Client: The target is a YdhG-like domain-containing protein from Lactobacillaceae, possibly just one domain of it: MKKYNQIEDYLADLAPMQLEVVQIMRELLLDAAPGASEVISYNMPAIKQNGQVLVYFAATKSHLGFYPTAAPIVAFADRLQNYETSKGTIKIPYDRPLPVKLIRDIVAYRIGQAGGAKK

The starting binder is a nanobody: QVQLVESGGGLVQPGGSLRLSCAASGRLFSAYLINWVRQPPGKGLEWVSGIMGIGGKAVYADSVEGRFTIIRDNDKKMVYLQMTSLKTEDTAVYYCAKDKNGEEFGGGDFDSEGQGTQVTVSS

In silico complex, binder last:
């Protein structure tokens, strides 16, 4: 597997559809986490805030992989019923609208975990 | 936050054509599913068409399929509704709107912030 040192190298290998979805996801995640930075972690794009990675994401052949860790998947189970999930993974098909509000809410949940006790 | 403003309405004869415009401002326009909805005189809102941000997949209500085309330009932050073969029953105020959750064509709750644009199809 090719190793990426920075997000631009990752983006350069994407097919046009994958690039489009990843670019939109980048914009959404940075808007949802003001002050976060982009990093490569586990050889994929991630956003990082205050020394912690909040979420990871990656384009696959058939879907956008969204990896917010296991706790948000449990907490948002009622809103994830229409998505294929596993421990730490939410699969977002390319032929479905991006779930903007759900993604923002999951990122907010991760920010709350990283910043301390918030409901 | 995306704000949407409609324009391009007018008076047209049956069988005529008209193009409506939806100008967006704000962040994340490219992420949102954008819809056209309409309100005929004395009736509630009726979904017309929607278009995905990613990949540009478009879906139409049965009543307009084959006559209307929804188009988006993410770089210019515009959505258009190209209407052809217009009928008197197409008379309505037309709104562009994002779905509140961003996830569904055709049946969701819509956030419409504009005043709409009047289309009148009359002999």
């Amino acid at each position: 597997m090719k190793k990426y040192n920075q997000i631009e190298d990752y983006l350069a290998d994407l097919a046009p559809m994958q690039l489009e979805v990843v670019q939109i996801m980048r914009e959404l995640l940075l808007d949802a986490a003001p002050g976060a930075s982009e990093v490569i972690s586990y050889n994929m794009p991630a956003i990082k805030q205050n020394g912690q990675v909040l979420v990871y994401f990656a384009a696959t052949k058939s879907h956008l992989g969204f990896y917010p860790t296991a706790a948000p998947i449990v907490a948002f189970a009622d809103r994830l019923q229409n998505y294929e999930t596993s421990k730490g993974t939410i699969k977002i098909p390319y032929d479905r609208p991006l779930p903007v509000k759900l993604i923002r809410d999951i990122v907010a949940y991760r920010i709350g975990q990283a910043g301390g006790a918030k409901k | 936050q995306v704000q949407l403003v409609e324009s391009g309405g007018g008076l047209v004869q049956p069988g005529g054509s008209l193009r409506l415009s939806c100008a967006a401002s704000g962040r994340l326009f490219s992420a949102y599913l954008i819809n056209w909805v309409r309100q005929p005189p004395g009736k509630g809102l009726e979904w017309v068409s929607g278009i995905m941000g990613i990949g540009g997949k478009a879906v139409y209500a049965d009543s307009v399929e084959g006559r209307f085309t929804i188009i988006r330009d993410n770089d210019k932050k515009m959505v258009y509704l190209q209407m052809t073969s217009l009928k008197t029953e197409d008379t309505a105020v037309y709104y562009c709107a994002k779905d509140k959750n961003g996830e569904e064509f055709g049946g969701g709750d819509f956030d419409s912030e504009g005043q709409g644009t009047q289309v009148t199809v009359s002999s």

Where does it sit?

Consultant: Across a target helix bearing E20, I24, E27 and D31, and a neighbouring stretch, mostly loop, from D95 to V100. Numbering is sequential along each chain, not by an antibody scheme. All structures and binding outcomes here are computed, not measured.

Client: Binder G102 only grazes target P97 and L98. Any binding benefit from G102M?

Consultant: None. It's predicted to be a large liability. The mutant has no reliable pose, so contacts can't tell us why.

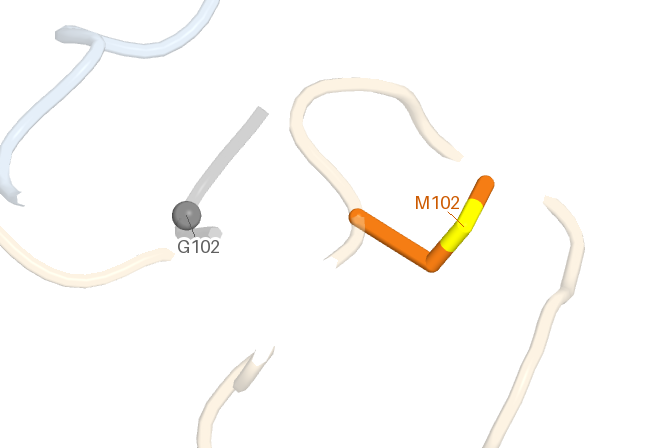
G102M laid onto the earlier pose, with old in gray and new in orange; target residues, blue in close-ups, are too distant to appear. In every panel, a dashed line is a polar contact in that particular model; some don't hold up in repeat predictions, and the text doesn't count them.

Client: Binder L28 rests against target E27, L28 and D31, and its backbone hydrogen-bonds to E27. Might L28F make a weaker binder?

Consultant: Yes, weaker in the prediction. Phenylalanine keeps the packing, but that hydrogen bond goes, as does the one from binder G55 to target E20. The larger ring may nudge the binder out of register.

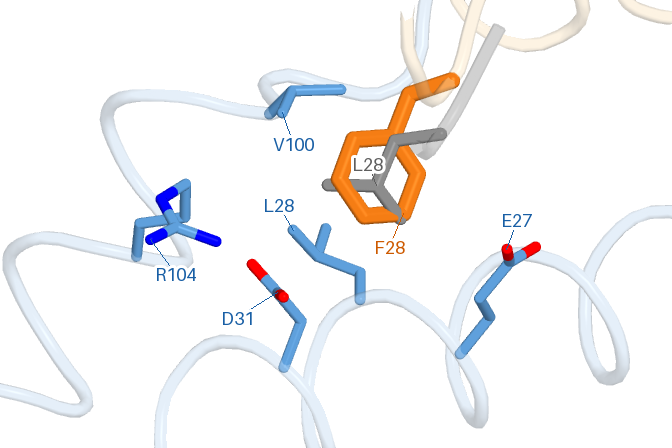
L28F with target E27, L28, D31, V100 and R104.

Client: Binder L33 lies against target P97. Is binding impaired by L33V?

Consultant: Not at all; predicted binding is enhanced, and this becomes the working design. Valine still touches P97, while binder N101 reaches target K101 and binder E103 hydrogen-bonds to the target backbone at V100 and K101. A shorter side chain probably lets the neighbouring binder loop settle closer.

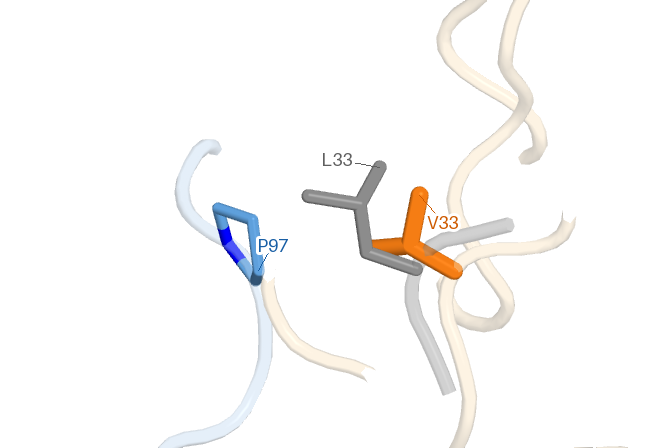
L33V beside target P97.

Client: Binder M52 covers target D95, R96 and P97. Should I worry that M52Y might wreck binding?

Consultant: Yes, binding is predicted to worsen greatly, and no dependable pose emerges. A rigid ring may be unable to follow this target loop as flexible methionine does.

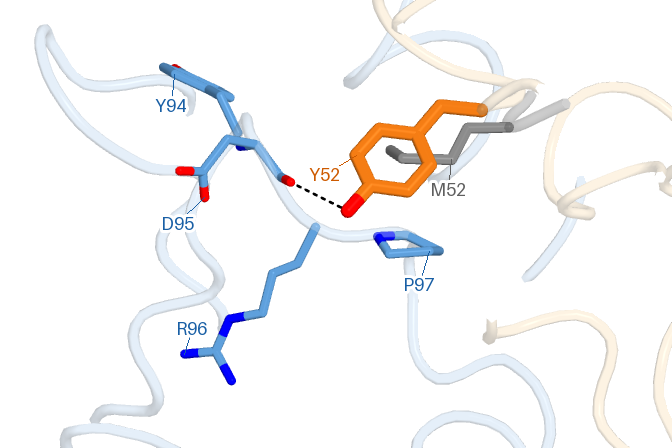
M52Y with target Y94, D95, R96 and P97.

Client: Binder R27 leans on target D31 and forms a salt bridge with it. With R27L, would binding get stronger?

Consultant: No, it's expected to weaken sharply. Leucine only brushes target E27 and D31. Despite some new contacts elsewhere, binder E103 loses its bonds to the target backbone. A greasy side chain probably suits this acidic patch poorly.

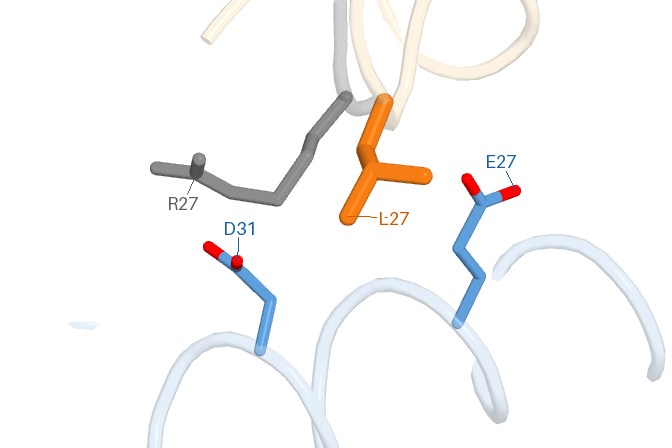
R27L with target E27 and D31.

Client: Binder F105 also touches target P97. Any benefit from F105I?

Consultant: None; it's a predicted liability. Isoleucine makes no lasting target contact, perhaps because it lacks the ring's reach toward the proline.

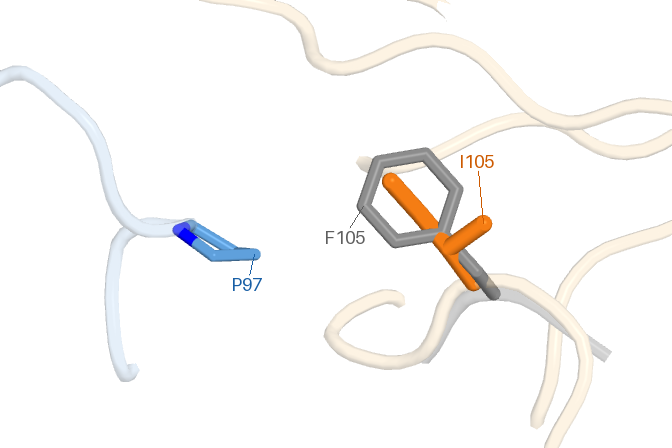
F105I beside target P97.

Client: Binder M52 and F105 share target P97. I wonder whether M52Y and F105L together make a weaker binder.

Consultant: Yes, a far weaker one by prediction, with no trustworthy pose. M52Y does that alone, so we can't judge F105L.

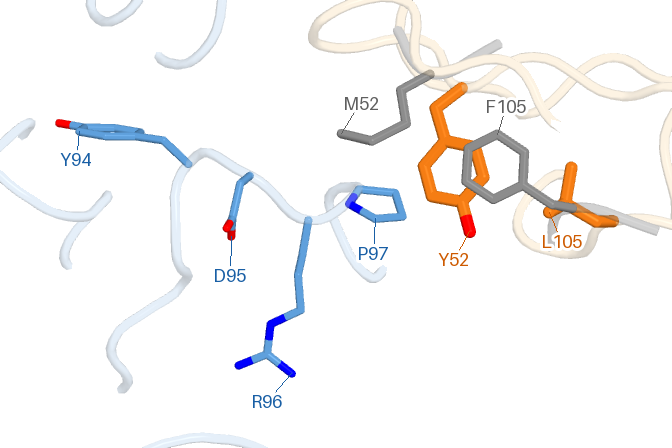
M52Y and F105L with target Y94, D95, R96 and P97.

Client: In the working design, neither G102 nor G107 holds a steady target contact. Is binding impaired by G102N plus G107S?

Consultant: No, modelled binding is enhanced, and both replacements are carried forward. Binder N102 hydrogen-bonds to the backbone of target L98 and touches V100, while binder S107 stays unengaged. Binder N101 trades its contact with target K101 for a backbone bond to V100, and binder E103 loses its bonds to the target backbone. Asparagine's amide plausibly helps, but neither replacement is tested alone.

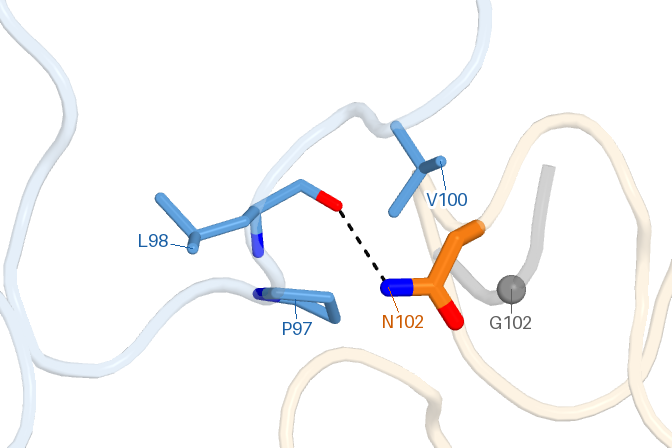
G102N with target P97, L98 and V100, the old binder laid onto the new pose.

Client: Binder N101 now pairs backbone to backbone with target V100. Should I be worried about N101F?

Consultant: No, it seems to leave predicted binding alone. That bond survives, presumably because it needs no particular side chain. The ring meets target K101, as does the backbone of binder K100, without net gain. The working design keeps N101.

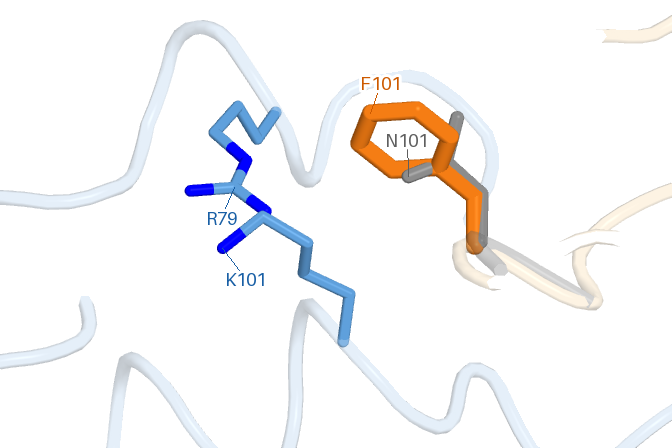
N101F with target R79 and K101.

Client: Binder I54 nestles against target V21, I24 and L98. If the binder carried I54H, would binding get stronger?

Consultant: Yes, it's predicted to, and H54 joins the working design. Histidine contacts target E20, V21 and P97 and hydrogen-bonds to the backbone of Y94 and R96. Its ring seems to combine packing with polar bonds that isoleucine's side chain can't make.

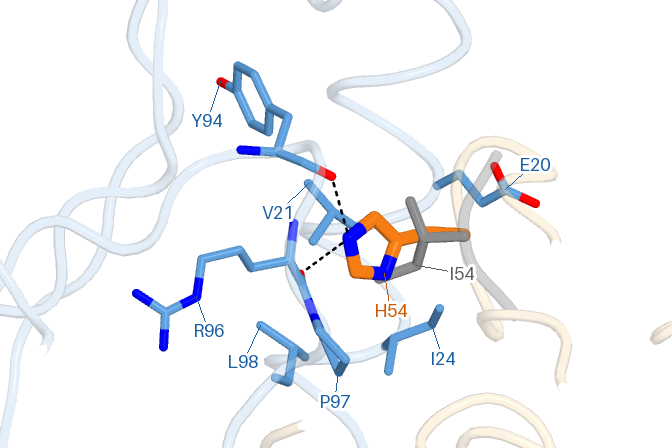
I54H among target E20, V21, I24, Y94, R96, P97 and L98.

Client: Binder V33 sits on target P97. Any binding benefit from V33W?

Consultant: None. It's a severe computed liability. Tryptophan finds no stable contact, binder H54 loses its bond to target R96, and binder N101 and N102 let go of target V100. With valine ahead of leucine too, space here looks limited.

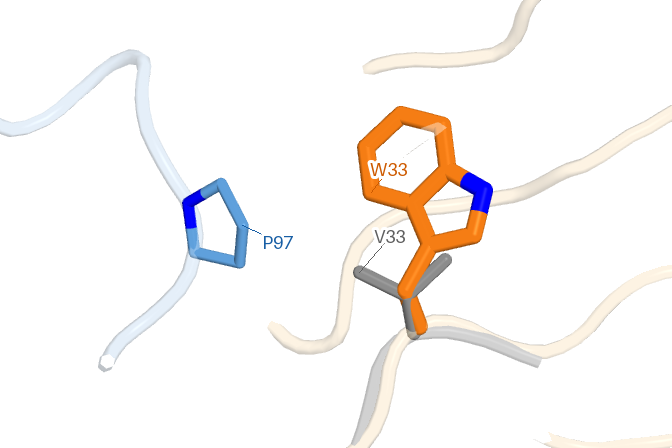
V33W beside target P97.

Client: Given binder R27's salt bridge to target D31, could you tell me whether R27D makes a weaker binder?

Consultant: Not weaker, just about equivalent in the prediction, so R27 stays. Aspartate puts a like charge near D31, and the contacts don't explain why that's tolerated. The salt bridge appears dispensable; leucine's problem may be its lack of polarity.

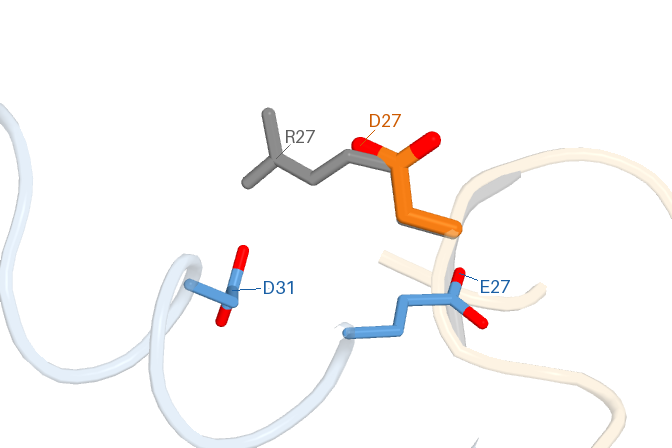
R27D with target E27 and D31.

Client: Binder G53 skims target E20 and I24. Is binding impaired by G53R?

Consultant: No, predicted binding is preserved. Arginine lies against target I24, and binder H54 and K100 gain some packing, but binder S30 leaves I24. These shifts may cancel out. G53 stays.

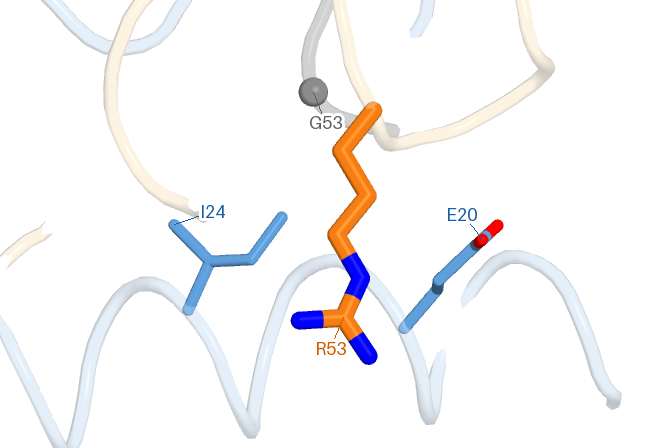
G53R with target E20 and I24.

Client: Binder N102 bonds to target L98's backbone and touches V100. Should I fear N102M?

Consultant: Yes, binding is predicted to worsen greatly. Methionine still touches V100 but loses the hydrogen bond, and binder Y32 and N101 disengage from V100. This spot probably favors a short polar side chain that can pair with the target backbone.

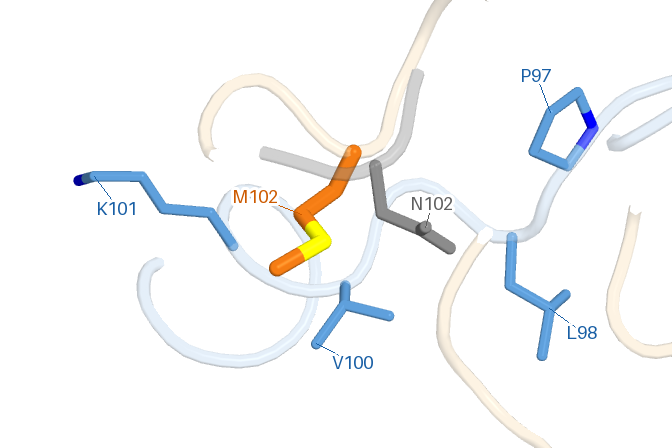
N102M with target P97, L98, V100 and K101.

Client: The backbone of binder G55 hydrogen-bonds to target E20. Would G55A strengthen binding?

Consultant: No, it's expected to stay about the same, and G55 remains. Alanine keeps the bond, and there is apparently room for its methyl group.

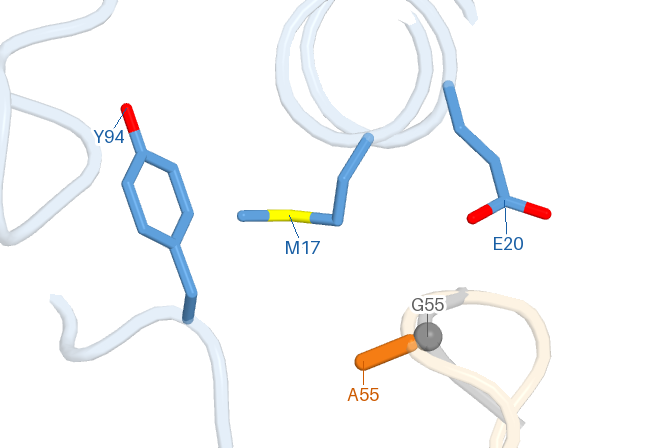
G55A with target M17, E20 and Y94.

Client: At that same contact with target E20, any benefit from G55I?

Consultant: No predicted benefit, no harm, so the working design is unchanged. Isoleucine retains the bond and adds packing against target M17 and D95. The backbone seems to matter more than the side chain here.

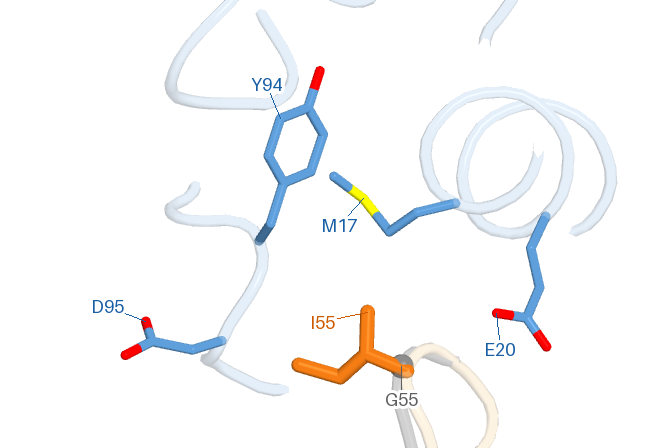
G55I with target M17, E20, Y94 and D95.

Client: Binder R27 pairs with target D31, and binder Y32 rests on target V100. Might R27H with Y32I make a weaker binder?

Consultant: Yes, far weaker as modelled. Histidine touches and hydrogen-bonds to D31, but isoleucine scarcely reaches V100, and binder N101 loses its backbone bond there. Losing the tyrosine's packing could be responsible, though this mutant doesn't separate the replacements.

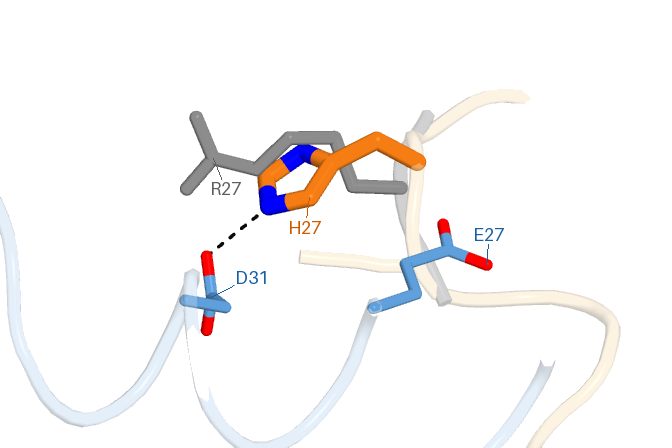
R27H with target E27 and D31.

Client: Binder M52 still spans target D95, R96 and P97. Is binding impaired by M52E?

Consultant: Yes, predicted binding is heavily impaired. Glutamate keeps only P97, and binder K57 loses its hydrogen bond to target D95's backbone. A negative charge near D95 is probably a poor substitute for nonpolar packing.

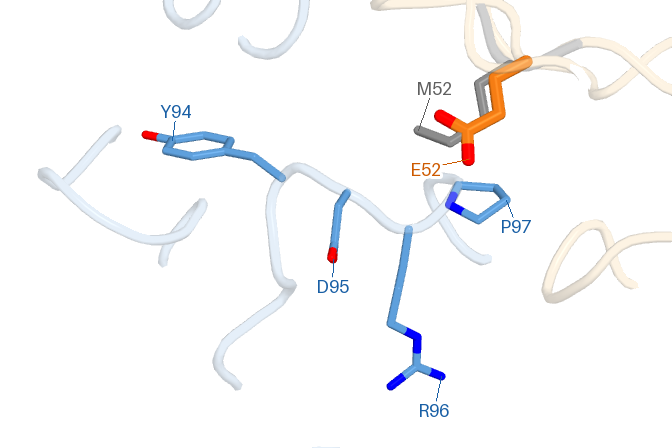
M52E with target Y94, D95, R96 and P97.

Client: Which design comes out best overall?

Consultant: The one carrying L33V, I54H, G102N and G107S. It's predicted to bind far better than the start, with a confidently modelled interface: QVQLVESGGGLVQPGGSLRLSCAASGRLFSAYVINWVRQPPGKGLEWVSGIMGHGGKAVYADSVEGRFTIIRDNDKKMVYLQMTSLKTEDTAVYYCAKDKNNEEFGSGDFDSEGQGTQVTVSS

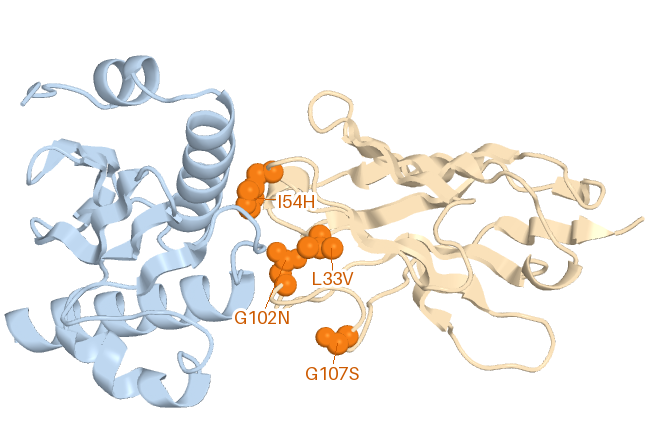
The final complex, target pale blue and binder pale orange, with side chains that differ from the start as orange spheres.

Client: So what does this target want from a binder?

Consultant: The predictions favor closely fitted nonpolar packing around target P97: a small valine at binder position 33, flexible methionine at 52 and aromatic phenylalanine at 105. They also favor polar side chains that reach that loop's backbone, namely binder H54 and probably N102, which arrives together with S107.

On the target helix, they prefer leucine to phenylalanine at binder position 28, and accept arginine or aspartate at 27. Binder Y32 on target V100 looks worth keeping, though its role isn't isolated. Binder positions 53, 55 and 101 tolerate the larger residues tried, without gain.

In the binder, they argue against bulk at 33, tyrosine or glutamate at 52, methionine at 102, leucine at 27 and isoleucine at 105.